A helical minibinder against the UPF0122 protein DCL13_05660

We start from a minibinder of three helices, set against a largely helical surface of its target, the UPF0122 protein DCL13_05660 from Bacillota. Every structure and outcome here comes from a computer prediction, and none from a laboratory measurement.

The target sequence is MLERFARVNLLYDFYGPLLTERQRRFMELHYQQDLSLGEIAATSGVTRQAVYDTLRRAEAALEEYEEKLGLVQRFTALRERIETAMRLVDGIPGCGEAVAELMRIGSSILGEEQAVPGKGGRIACSVVSPNGCRKRFKS

The starting design is SEEIERGIDRVVERLARIHREMLDFLERMRDIMREYERQGIDVELIRRIIAIAESIIDELRRILRRGFGPERRIMRELAERYRREQ

The binder's first helix runs from the target's F14 and P17, past I105 and I109, to C95 and I92. Its second helix returns along the target's L88, R81, L78 and R74. Its third lies against the target's E64, Y65 and L69, and finishes near R57 and T20. Each trial makes a substitution in the running best, which for now is this design.

Introduced into this binder, I to E at position 18 is predicted to be a neutral change for binding. The isoleucine, in the first helix, rests against the target's S108 and I109. Glutamate keeps those contacts, reaches I105 and hydrogen bonds to S108, while the binder's Y36 and I46 lose touch with the target's I92. The site seems able to take a charged tip on a carbon stem, but with no net gain, the isoleucine stays.

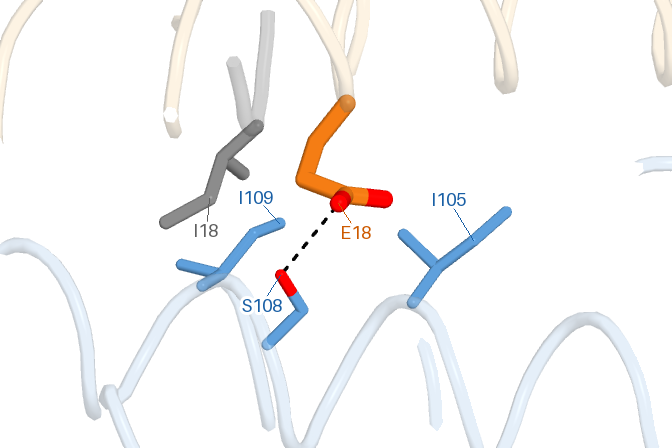
I to E at position 18 beside the target's I105, S108 and I109, with the old side chain gray, the new one orange and target residues blue. The close-ups each come from a single predicted structure, whose polar contacts are dashed; a bond that most other predictions lack is treated as absent in the text.

With L to I at position 78, predicted binding strength is higher than for the running best. Both side chains sit in the third helix against the target's E64, Y65 and K68, so the local contacts do not explain the gain. Elsewhere, the binder's F25 and R28 meet the target's A98, and its E85 meets R57. Isoleucine branches closer to the backbone than leucine, which may settle the binder a little differently. We carry I78 forward.

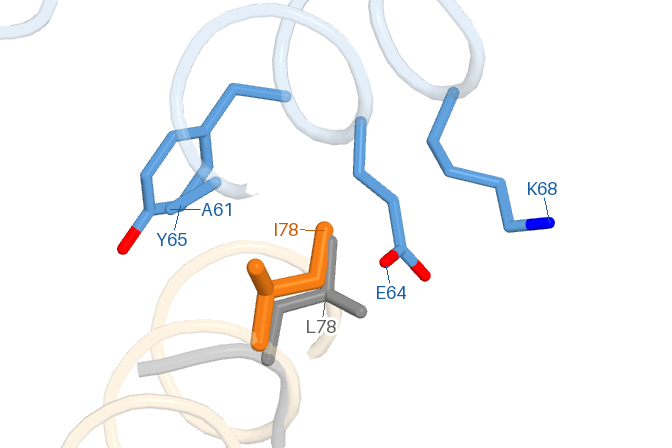
L to I at position 78, with the target's A61, E64, Y65 and K68.

Next comes R to H at position 81, and modelled binding holds steady. The arginine, also in the third helix, forms a salt bridge with the target's E64. Histidine, shorter and mostly uncharged, gives that up and only grazes the target's R57. The bridge therefore looks dispensable, perhaps because water competes well for surface charges. The running best keeps its arginine.

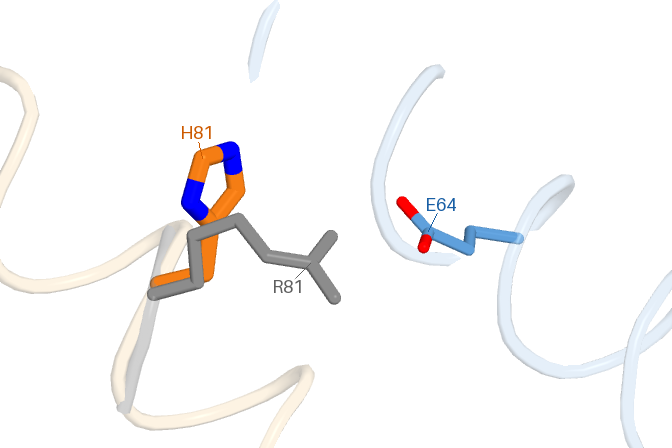
R to H at position 81, with the target's E64.

There is reason to expect that G to E at position 7 makes binding weaker. The glycine, early in the first helix, has only glancing contact with the target's P17 and L18. Glutamate presses against P17, but its neighbours lose their hold: the binder's I8 leaves the target's L18, R10 leaves P17, and R14 loses a salt bridge with D13. A likely reading is that glycine lets the helix approach closely, whereas a long, charged side chain gets in the way. Glycine stays.

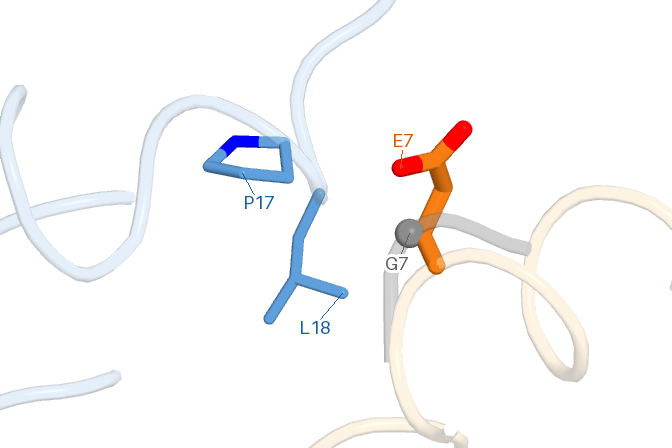
G to E at position 7, with the target's P17 and L18.

By the model's reckoning, I to S at position 49 gives a stronger binder than the running best. In the second helix, the isoleucine lies against the target's L88 and V89. Serine touches A85 and L88, and its hydroxyl hydrogen bonds to the backbone of A85. The binder's M29 now reaches the target's V89, and M22 reaches I82 and L102, although some other contacts along the first helix go. The smaller residue may let the methionines settle closer while adding a polar anchor of its own. S49 joins I78 in the running best.

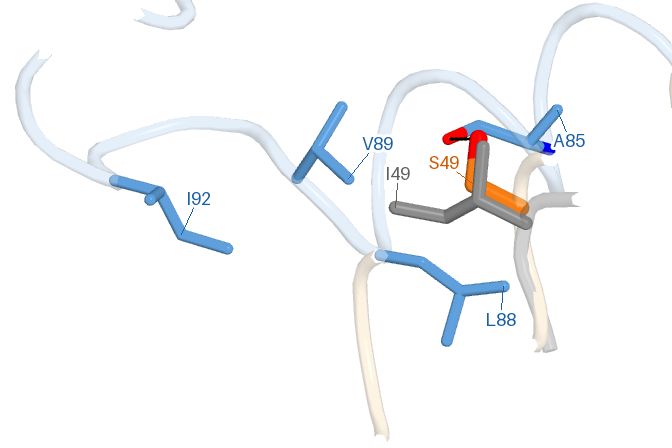
I to S at position 49, with the target's A85, L88, V89 and I92.

Putting R to W at position 28 into this design is a neutral change for predicted binding. The arginine, in the first helix, lies along the target's E97, A98 and E101, and forms a salt bridge with E101. Tryptophan covers E97 and A98 but cannot pair charges. Its broad ring might make up for the lost bridge, or the bridge might matter little. We keep the arginine.

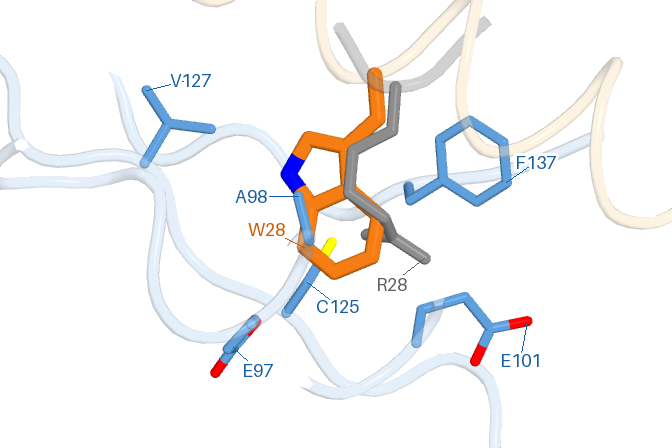
R to W at position 28, with the old binder laid onto the new pose and the target's E97, A98, E101, C125, V127 and F137 drawn.

For R to Q at the same position, computed binding strength seems level with the running best. Glutamine only brushes the target's A98, giving up the salt bridge and nearly all of the arginine's packing. Since little replaces them, this suggests that position 28 contributes little to begin with. The substitution is set aside.

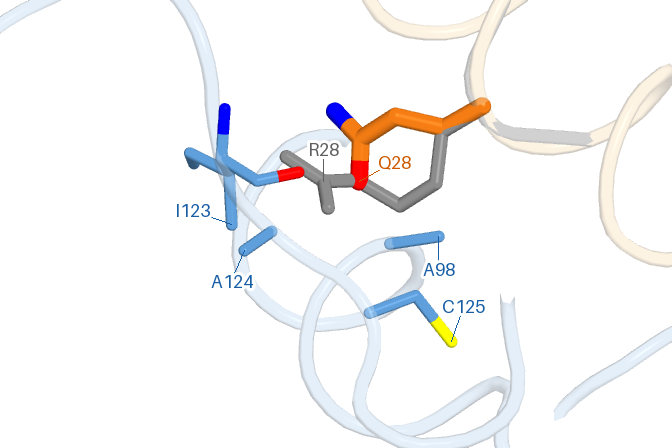
R to Q at position 28, with the old binder laid onto the new pose and the target's A98, I123, A124 and C125 drawn.

With I to W at position 63, predicted binding holds steady. The isoleucine, late in the second helix, touches the target's R74, and tryptophan spreads over L71 and F75 as well. An aromatic ring suits that greasy patch, but the binder's R14 meanwhile loses its salt bridge to the target's D13 and its hydrogen bonds to the backbone of S108 and I109. Gains and losses may cancel, and I63 remains.

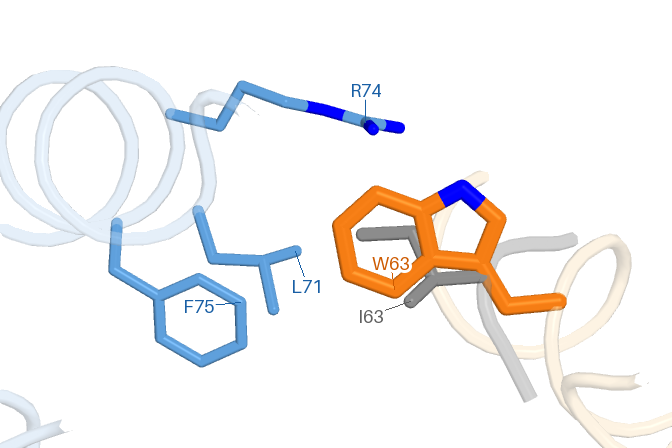
I to W at position 63, with the target's L71, R74 and F75.

We can expect I to H at position 52 to make binding neither stronger nor weaker. The isoleucine, in the second helix, sits against the target's R81, T84 and A85, and histidine keeps T84 and A85. Farther off, the binder's R10 pairs with the target's D13, while I8 and V11 let go of L18. This partly polar site appears to accept a polar ring without rewarding it, so isoleucine stays.

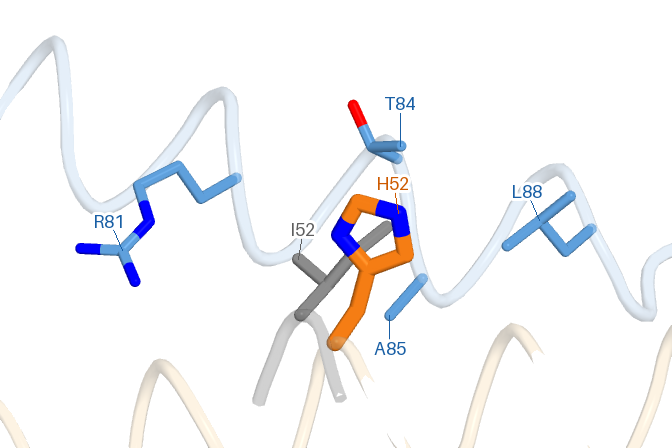
I to H at position 52, with the target's R81, T84, A85 and L88.

The model rates I to W at position 8 as binding about as well as the running best. The isoleucine, in the first helix, contacts the target's L18, whereas tryptophan contacts L71. The binder's V11 also shifts, from the target's P17 and L18 to F75. This looks like one set of hydrophobic contacts traded for another, and we do not carry it forward.

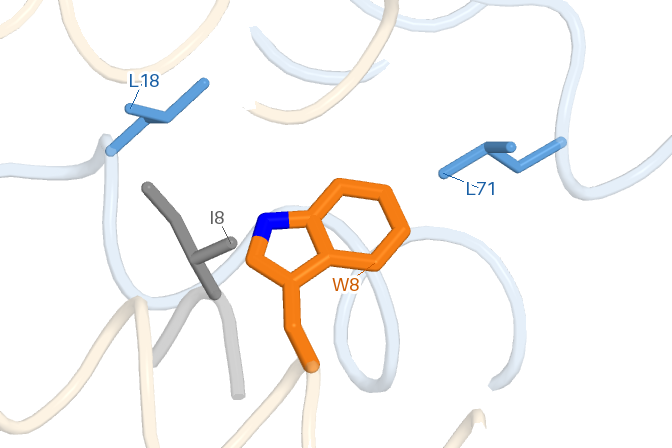
I to W at position 8, with the target's L18 and L71.

Back in the middle of the first helix, R to H at position 28 is predicted to be neutral for binding. Histidine preserves the packing on the target's E97 and A98, and a hydrogen bond to E101 takes the place of the salt bridge. That fits a site with no need for a full positive charge. The running best is unchanged.

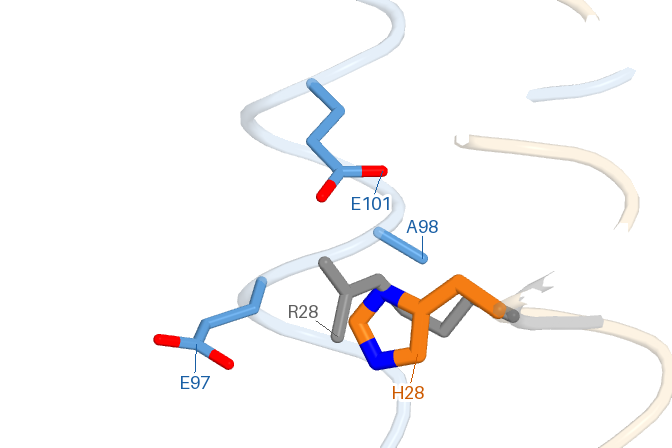
R to H at position 28, with the target's E97, A98 and E101.

Modelled binding strength for R to N at position 28 is also level with the running best. Asparagine hydrogen bonds to the target's E101 but loses the arginine's packing, and the binder's D24 ends up near E101, a like charge. Tryptophan, glutamine, histidine and asparagine differ widely, so their shared outcome points to a permissive position. Arginine stays.

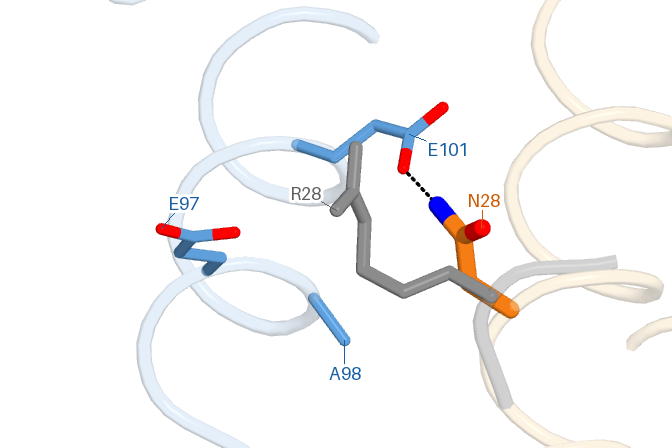
R to N at position 28, with the target's E97, A98 and E101.

Now take E to D at position 21, where computed binding holds steady. In the running best, this first-helix glutamate rests on the target's I105, and aspartate does the same. With the charge and the contact both preserved, being one carbon shorter seems to matter little. We keep the glutamate.

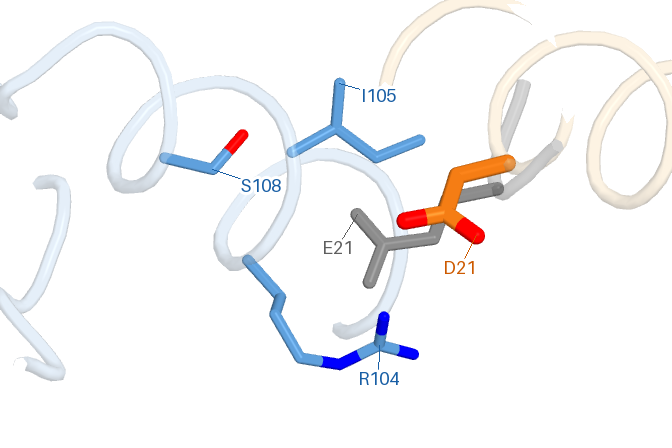
E to D at position 21, with the target's R104, I105 and S108.

The prediction for R to H at position 83 is that it makes binding stronger. At the end of the third helix, the arginine touches the target's T20 and hydrogen bonds to the backbone of L18 and L19. Histidine keeps the T20 contact and the bond to L18. Elsewhere, the binder's R81 gains a backbone hydrogen bond with the target's R57, I63 reaches F75, and R14 swaps its polar links to D13, S108 and I109 for a bond to the backbone of F14. A compact, mostly neutral ring may sit more easily near the target's R24 and R57, though the contacts alone do not settle the reason. H83 is carried forward.

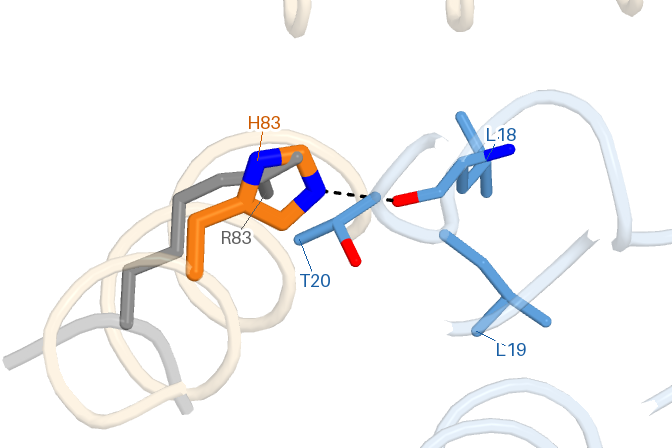
R to H at position 83, with the target's L18, L19 and T20.

Introduced into this new running best, Y to H at position 36 leaves predicted binding about the same. The tyrosine, late in the first helix, leans on the target's I92 and hydrogen bonds to the backbone of P93. Histidine keeps the hydrogen bond and loses the packing, suggesting that this particular contact with I92 is not essential. Tyrosine remains.

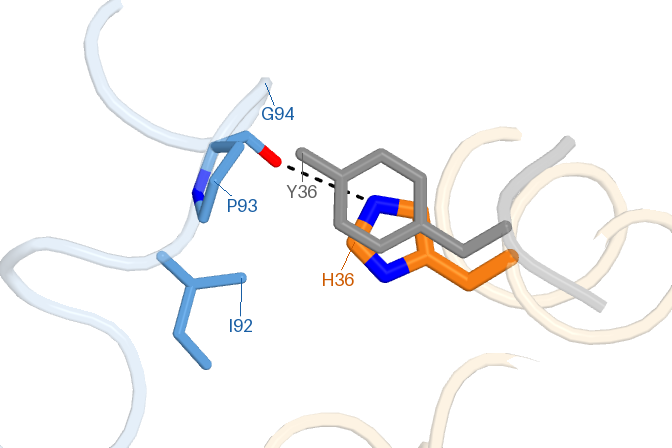
Y to H at position 36, with the target's I92, P93 and G94.

By the model's reckoning, I to Y at position 63 gives as good a binder as the running best. The isoleucine now touches the target's R74 and F75. Tyrosine adds L71 and a hydrogen bond to R74, but the binder's E59 loses its salt bridge with that same arginine. As with tryptophan, a wider footprint comes with polar losses elsewhere, which may offset it. We keep I63.

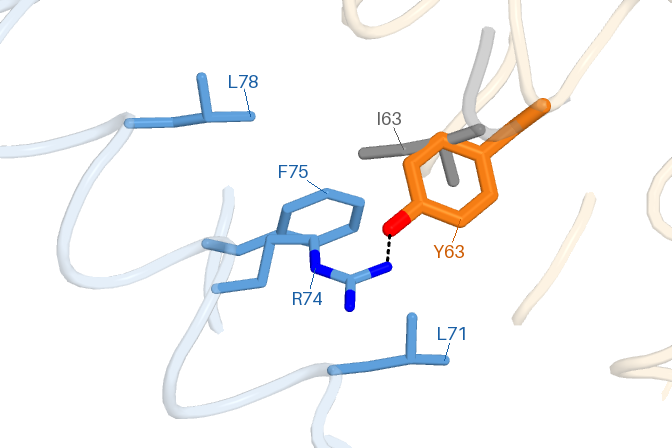
I to Y at position 63, with the target's L71, R74, F75 and L78.

The best design overall carries L to I at position 78, I to S at position 49 and R to H at position 83. It is predicted to bind far better than the starting design, and its interface is modelled with confidence.

The final sequence is SEEIERGIDRVVERLARIHREMLDFLERMRDIMREYERQGIDVELIRRSIAIAESIIDELRRILRRGFGPERRIMREIAERYHREQ

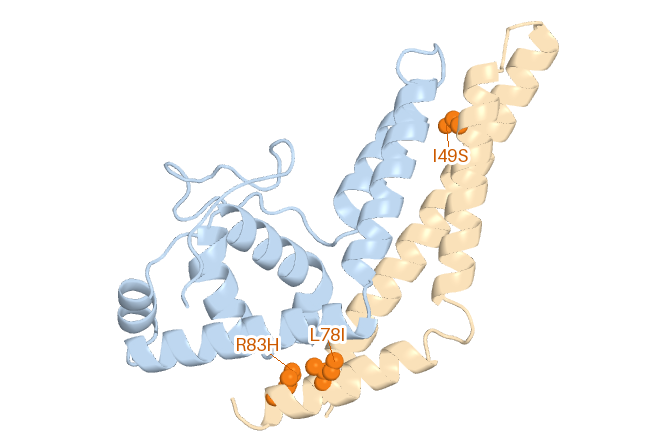
The whole final complex, with the target pale blue, the binder pale orange and the side chains that differ from the start as orange spheres.

So what does this target want? The predictions favor a broad hydrophobic face. The binder's L15, M22, F25 and M29 cover the target's F14, F75, I82, V89, L102 and I105, while its L45, I56, L60 and M75 cover L88, L78 and L69. Polar links come from the binder's E59 to the target's R74 and R81, and from its Y82 to R57 and E64. These binder positions are never varied here, so their importance is inferred from the structure.

Among the positions tested, the predictions favor fit over bulk: a small hydroxyl side chain at 49 to meet the target's backbone at A85, isoleucine over leucine at 78, and histidine over arginine at 83. Position 28 accepts varied chemistry, and 18, 21, 36, 52 and 81 tolerate the replacements tried. Large aromatics at 8 and 63 bring no predicted gain. The thing to avoid is glutamate at position 7, and probably other long side chains there, where glycine appears to let the first helix lie close to the target's P17 and L18.